# Nanobody variants against ribonuclease VapC

Target, ribonuclease VapC from Actinomycetes: MIIADTNVVSELFKPTPDPRVIAWLENASDVTITAVTVGEIWAGIENLPDGRRKTGLRELAEDLFSEFGAEIQDYDFAAAHIYGQIVSARRRLGRPIGYADAQIASICAANGWPVATRNVKDFTDIGIEVINPWDG

Starting nanobody: QLQLVETGGGLVKPGGSLRLSCVVSGFTYPFYILAWVRQAPGKELEWVSDISVLSGTTYYADSVKGRFTISTDNAKNTLYLQMSSLKPEDTAVYYCARRLLFRKNEYDYWGQGTQVTVSS

Predicted starting complex, target first:
Amino acid sequence: MIIADTNVVSELFKPTPDPRVIAWLENASDVTITAVTVGEIWAGIENLPDGRRKTGLRELAEDLFSEFGAEIQDYDFAAAHIYGQIVSARRRLGRPIGYADAQIASICAANGWPVATRNVKDFTDIGIEVINPWDG
Amino acid sequence: QLQLVETGGGLVKPGGSLRLSCVVSGFTYPFYILAWVRQAPGKELEWVSDISVLSGTTYYADSVKGRFTISTDNAKNTLYLQMSSLKPEDTAVYYCARRLLFRKNEYDYWGQGTQVTVSS
Repeated sequence: MIIADTNVVSELFKPTPDPRVIAWLENASDVTITAVTVGEIWAGIENLPDGRRKTGLRELAEDLFSEFGAEIQDYDFAAAHIYGQIVSARRRLGRPIGYADAQIASICAANGWPVATRNVKDFTDIGIEVINPWDG
Repeated sequence: QLQLVETGGGLVKPGGSLRLSCVVSGFTYPFYILAWVRQAPGKELEWVSDISVLSGTTYYADSVKGRFTISTDNAKNTLYLQMSSLKPEDTAVYYCARRLLFRKNEYDYWGQGTQVTVSS
């Protein structure tokens, strides 16, 4: 499995998604997301003004997340154990990692799975494979 | 609720043309790929062509490239396969099928199929 980070998933909600990301997804067999990404997407949608666009994005998100289903990865106890190691190692290198990215990276490490992201530097030196769908 | 219905099959002479249609109903979001898959008599299923509903990107099997054109009409929720320069080897039941992005080669909905026969 490959875990798509929030910026990859967010591309699907844009009026004109980057064709490199869409082509990457169209040719992928085993991609999933985390509950961290689900939460970030919902927060972004709920911050929009009430109206037709917000309602439409809610419906789109509900449909998309249902297609991932039980494959959506939780930030669980095993991931939480790895989280401290990741945050501490990045801090010692002088390249602190944000909370959401650290949680996603921890889930990837707990499963031994790559992360797909635009922001490769946010995930370097963590011991997980990093894929950039924009490098197409 | 979710349905794919093919039409347009028939008997045609070699070198002729035919247009298949697939009416798509019950799908509420754009994150899927529509495909034509065929089964010749006594053969396994063979992927022919697909199109991304989201991007419009098309792909073709080498055996049909340059002769077949896949397209959609979103206003009519219809998938098309324009076939030209037809050969006896194109004789098959042609199915319309759907898969999701990120689930390559996992078709979850199928039409009933339409027969195409290329014969003198």

Residues are numbered sequentially along each chain, not by an antibody scheme. The site on the target is mostly helical, with hydrophobic residues (Leu12, Ile22, Leu25, Leu60, Leu64, Phe68) alongside acidic ones (Glu26, Asp63, Glu67). It also takes in Glu71 and a loop running from Ala28 to Thr32. All three of the nanobody's binding loops, CDR1, CDR2 and CDR3, touch it.

Every structure and every effect on binding described here comes from computation rather than experiment. Each variant is compared with its parent, the best design up to that point.

1. Ser55Ala edits a CDR2 serine that hydrogen-bonds to target Glu26. When it is introduced into the parent, predicted binding declines. The variant cannot be placed reliably on the target, so its contacts are unknown. Alanine has no hydroxyl, which makes loss of the hydrogen bond the likely cost. Ser55 stays.

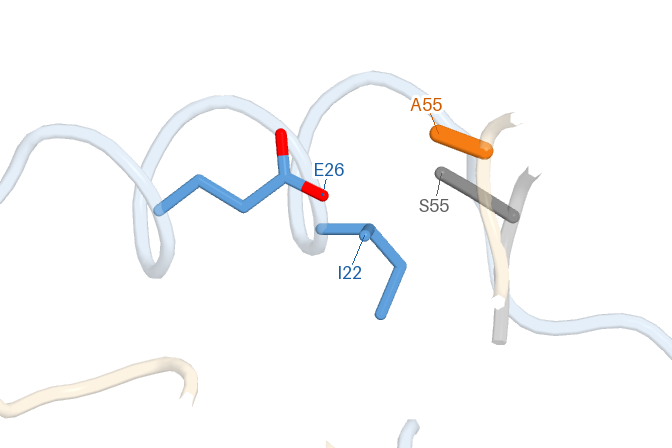
Ser55Ala near target Ile22 and Glu26, with the old side chain in gray, the new one in orange and target residues in blue. In every panel, a dashed line is a polar contact in that particular model; the text goes by what most predictions agree on, which may be fewer bonds.

2. Glu106Lys reverses the charge of a CDR3 residue that has no steady contact with the target. The model flags this variant as probably tighter than the parent. Lys106 only grazes target Asp30, so the gain may be broadly electrostatic, with a positive charge replacing a negative one near an acidic surface. The edit is carried forward.

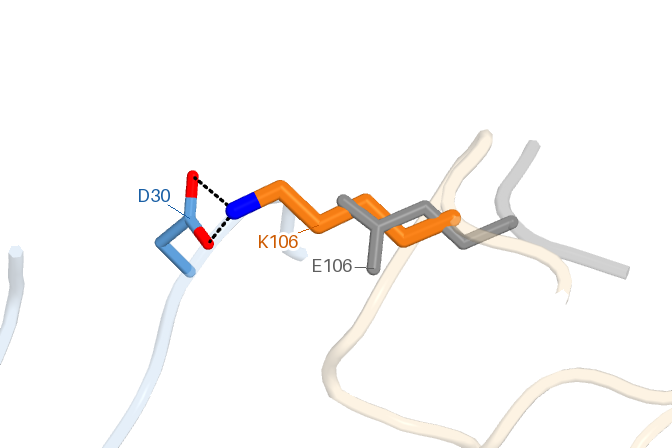
Glu106Lys with target Asp30.

3. Ser52Val replaces a CDR2 serine that both rests against target Glu26 and hydrogen-bonds to it. In terms of predicted binding, the edit makes the nanobody far inferior to the parent, and it is dropped. No dependable pose emerges. Valine cannot donate the bond, and its branched, nonpolar side chain may crowd the carboxylate.

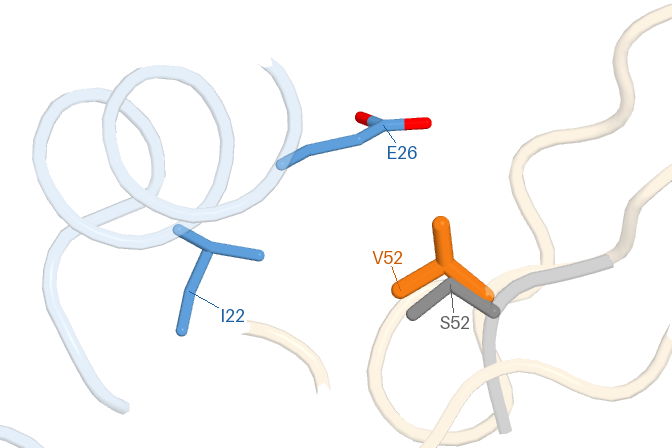
Ser52Val with target Ile22 and Glu26.

4. Leu101Lys changes a CDR3 leucine that lies against target Leu25 and Glu26. With this edit, binding drops sharply, per the model, and the arrangement of the complex becomes uncertain. Although an acid is nearby, the position probably needs a hydrophobic side chain, and partly burying a charge would be costly. Leu101 stays.

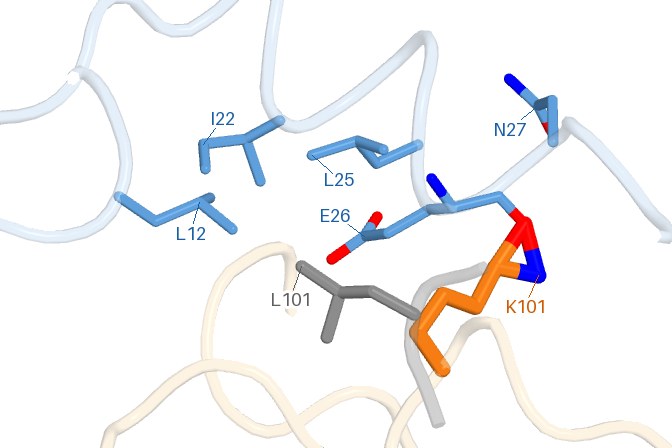
Leu101Lys with target Leu12, Ile22, Leu25, Glu26 and Asn27.

5. Phe31Ser edits the CDR1 residue that sits among target Leu12, Leu60 and Leu64. When it is introduced into the parent, predicted binding declines steeply. The model finds no trustworthy placement for the variant. A small polar serine presumably leaves bare the leucine cluster that the aromatic ring covers, and Phe31 is retained.

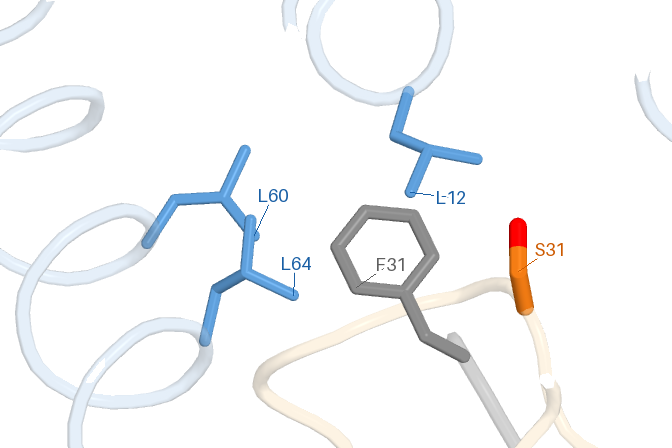
Phe31Ser with target Leu12, Leu60 and Leu64.

6. Arg99Lys swaps one positive residue for another in CDR3, where arginine hydrogen-bonds to the backbone of target Glu26. The model flags this variant as probably much looser than the parent. Lys99 holds no steady contact, and binder Lys104 loses its hydrogen bonds to target Asn27 and Ala28, although binder Phe102 gains packing on target Leu12 and Leu25. Charge alone seems insufficient without arginine's reach and bonding geometry. Arg99 stays.

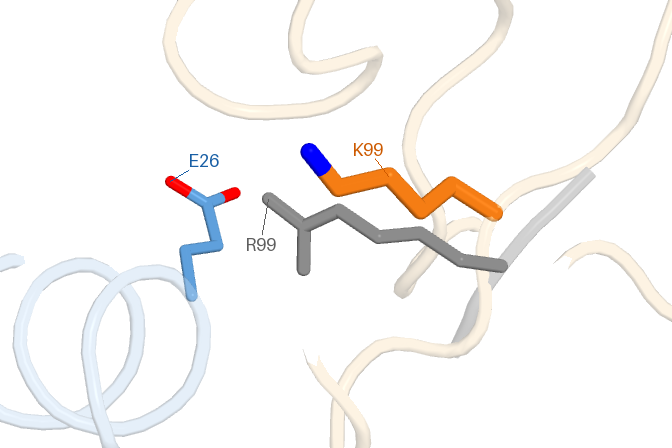
Arg99Lys with target Glu26.

7. Leu54Trp enlarges a CDR2 residue that touches target Ile22. In terms of predicted binding, the variant is inferior to the parent and is set aside. Trp54 keeps that contact and also reaches target Pro17, but hydrogen bonds disappear between binder Tyr29 and target Glu67 and between binder Lys104 and target Asn27. The bulky ring may shift how the whole nanobody sits.

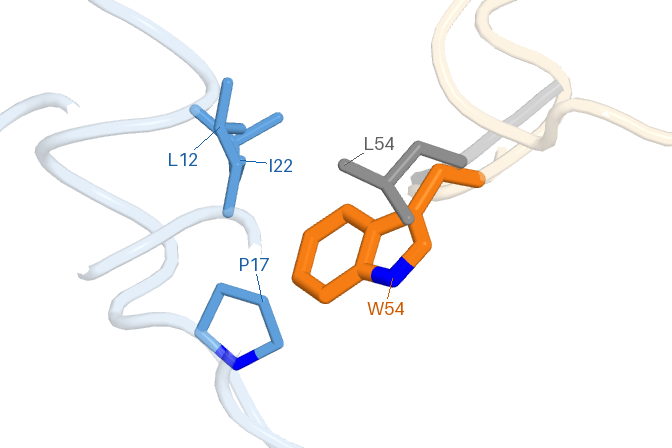
Leu54Trp with target Leu12, Pro17 and Ile22.

8. Leu100His replaces a CDR3 leucine that leans on target Glu67. With this edit, binding drops, per the model. His100 hydrogen-bonds to the backbone of that glutamate, and binder Phe102 packs more widely. However, target Glu26 loses its contacts with binder Ser55 and Leu101, and target Asn27 loses its bond to binder Lys104. The new polar contact apparently does not repay these disturbances, and Leu100 stays.

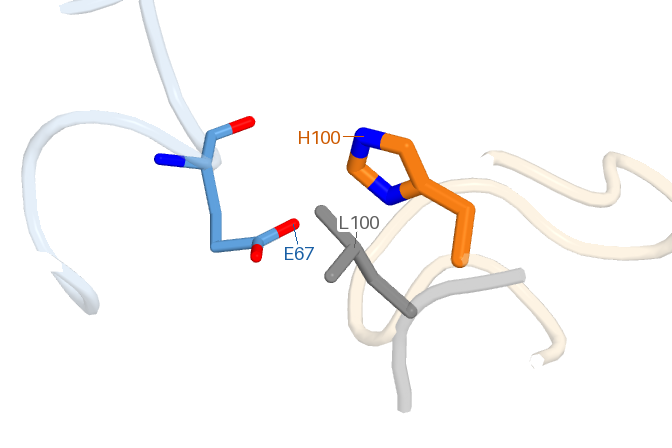
Leu100His with target Glu67.

9. Tyr29His alters a CDR1 residue that lies against target Asp63 and Glu67 and hydrogen-bonds to the latter. When it is introduced into the parent, predicted binding improves. His29 makes the same contacts, while binder Lys104 loses its hydrogen bond to target Asn27, so the contacts do not explain the gain. The smaller ring may simply fit better beside the acids. This variant becomes the parent.

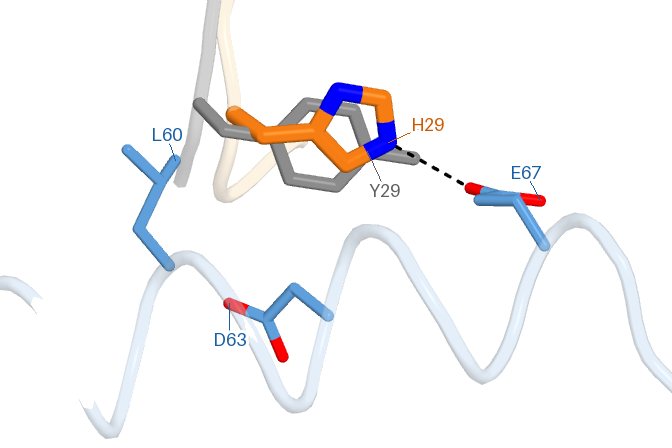
Tyr29His with target Leu60, Asp63 and Glu67.

10. Leu100Gly removes the CDR3 side chain resting on target Glu67. The model flags this variant as probably looser than the parent, and it is not kept. Gly100 hardly reaches the glutamate, and binder His29 leaves it for target Leu60 and Asp63. Binder Phe31 picks up target Pro17, while binder Ser52 stops packing against target Glu26. Leucine likely helps hold the surrounding interface in register.

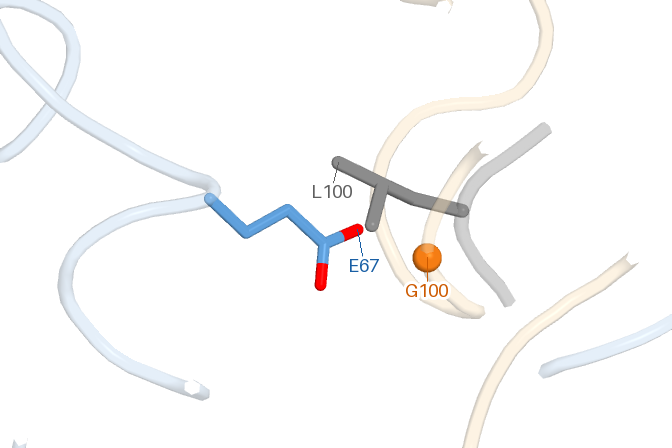
Leu100Gly with target Glu67.

11. Arg103Tyr replaces a CDR3 arginine that forms a salt bridge with target Glu71 and hydrogen-bonds to the backbone of target Val31. In terms of predicted binding, the edit leaves the nanobody inferior to the parent. Tyr103 lies against target Asp30 instead, and binder Phe102 adds contacts with target Leu12 and Leu25. This packing seems a poor exchange for the charge pair and hydrogen bond. Arg103 stays.

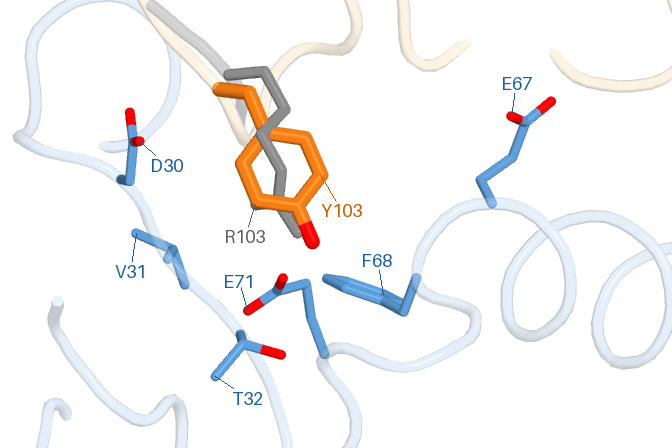
Arg103Tyr with nearby target residues, including Asp30, Val31 and Glu71.

12. Phe102Gly edits a CDR3 residue whose ring contacts target Val31, Leu64 and Phe68, and whose backbone hydrogen-bonds to that of Val31. With this edit, binding rises, per the model. Gly102 makes backbone-to-backbone hydrogen bonds with target Leu25, Asp30 and Val31. Binder Arg103 gains a similar bond with target Ala28, and binder Lys106 now forms a salt bridge with target Asp30. Glycine's small size and flexibility probably let CDR3 settle closer to the target loop, outweighing the lost packing. The edit is carried forward.

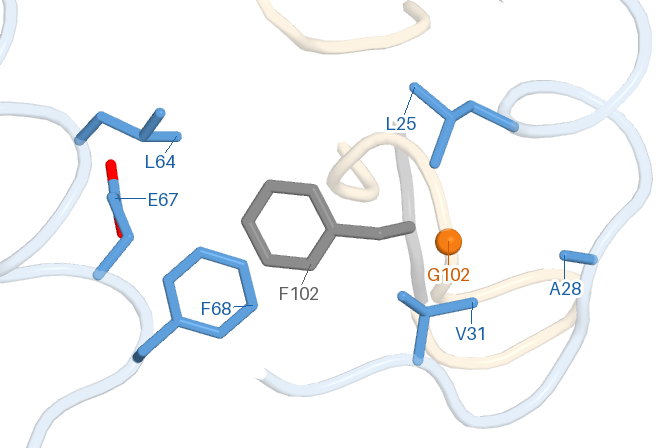
Phe102Gly with target Leu25, Ala28, Val31, Leu64, Glu67 and Phe68.

13. Arg99Leu puts a hydrophobic residue in place of the CDR3 arginine bonded to the backbone of target Glu26. When it is introduced into the parent, predicted binding declines. Leu99 makes no lasting contact, and binder Phe31 loses touch with target Leu64. Like lysine, leucine does not reproduce the bond, suggesting that the guanidinium group is what matters. Arg99 stays.

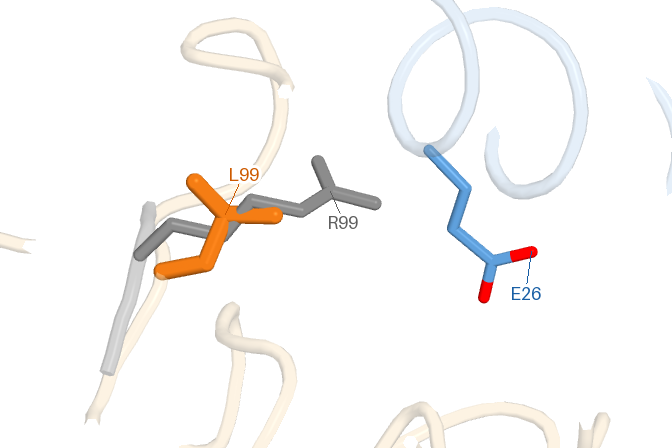
Arg99Leu with target Glu26.

14. Arg98Tyr changes a CDR3 arginine that, in this parent, forms a salt bridge with target Glu67. The model flags the variant as probably looser than the parent, and it is dropped. Tyr98 only brushes the glutamate. Binder Tyr59 gains a hydrogen bond to target Asn27 and binder Leu100 reaches target Phe68, but these apparently do not make up for the salt bridge.

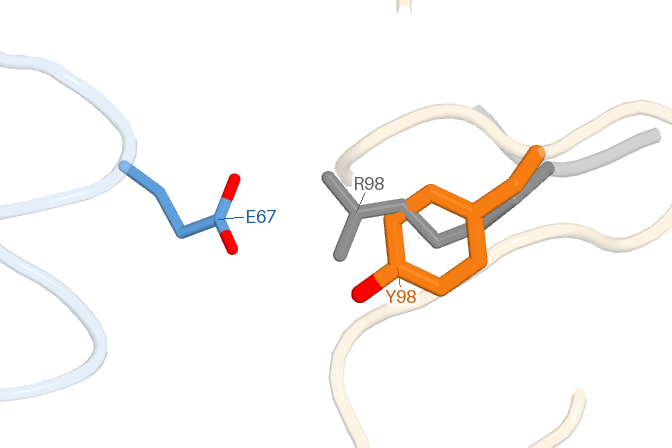
Arg98Tyr with target Glu67.

15. Arg98His places a smaller ring at the same position, where arginine pairs with target Glu67. In terms of predicted binding, the variant is far inferior to the parent. His98 scarcely contacts the glutamate, probably being too short and too seldom charged to pair with it. Binder Leu100 again reaches target Phe68, but binder His29 loses its bond to target Glu67 and binder Ile33 comes away from target Glu26, which may explain the larger penalty. Arg98 stays.

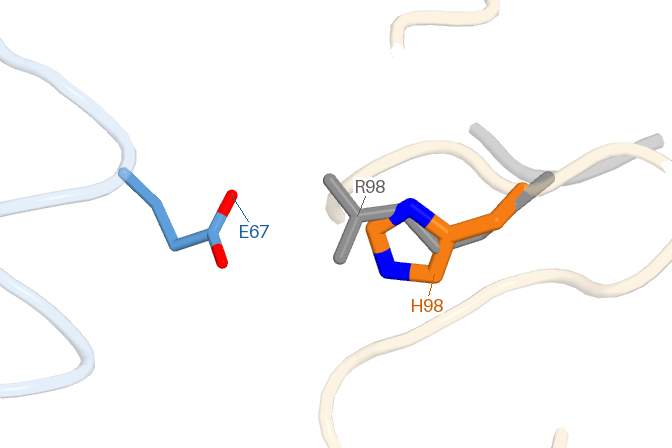
Arg98His with target Glu67.

16. Leu100Tyr substitutes a large aromatic residue for the CDR3 leucine against target Glu67. With this edit, binding drops sharply, per the model. Tyr100 still lies on the glutamate, but binder His29 loses both its packing and its hydrogen bond there. Together with the histidine and glycine variants, this suggests that leucine fills the space without unsettling its neighbours. The parent is unchanged.

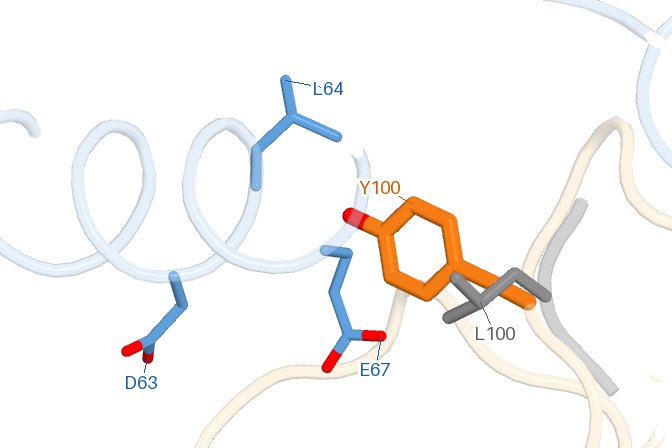
Leu100Tyr with target Asp63, Leu64 and Glu67.

17. Asp108His replaces a CDR3 aspartate that sits close to the like charge of target Glu67. When it is introduced into the parent, predicted binding declines. His108 has no steady target contact, while binder Leu100 and Lys104 gain packing on target Phe68 and Ser29, respectively. The contacts do not explain the result, since removing a repulsion would ordinarily help. Asp108 may support the shape of CDR3, and it stays.

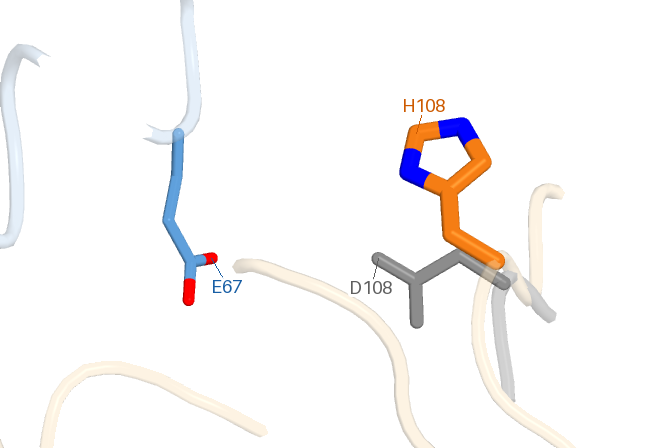
Asp108His with target Glu67.

The best design is variant 12, which carries Glu106Lys, Tyr29His and Phe102Gly. It is predicted to bind far better than the starting nanobody, and its interface is modelled with confidence.

Its sequence: QLQLVETGGGLVKPGGSLRLSCVVSGFTHPFYILAWVRQAPGKELEWVSDISVLSGTTYYADSVKGRFTISTDNAKNTLYLQMSSLKPEDTAVYYCARRLLGRKNKYDYWGQGTQVTVSS

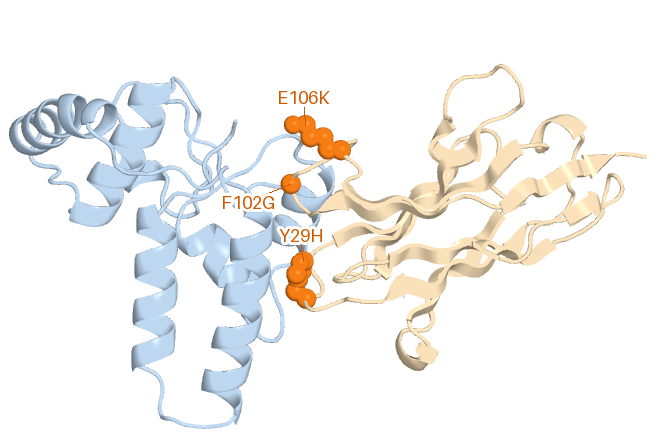
The whole final complex, with the target in pale blue, the nanobody in pale orange and the side chains that differ from the start as orange spheres.

The predictions favor a binder that meets this target's acids with hydrogen-bond donors and positive charges. Around target Glu26, they prefer small hydroxyl side chains at binder positions 52 and 55, with arginine at 99 to reach the backbone. Target Glu67 is best served by binder His29, Arg98 and a medium-sized hydrophobic Leu100. Binder Arg103 and Lys106 pair with target Glu71 and Asp30, respectively.

On the nonpolar surface, the predictions favor binder Phe31 over the target's leucine cluster, binder Leu54 on target Ile22 and binder Leu101 on target Leu25. At binder position 102 they prefer glycine to phenylalanine, apparently because backbone pairing with the target loop is worth more than the ring's packing.

They argue against removing the serine hydroxyls, putting polar or charged residues at binder positions 31 or 101, adding bulky rings at 54 or 100, and stripping the side chain from 100. They also disfavor the tested replacements of the interface arginines, even lysine at 99, and histidine in place of binder Asp108. A new contact needs to be weighed against whatever it displaces elsewhere in the interface.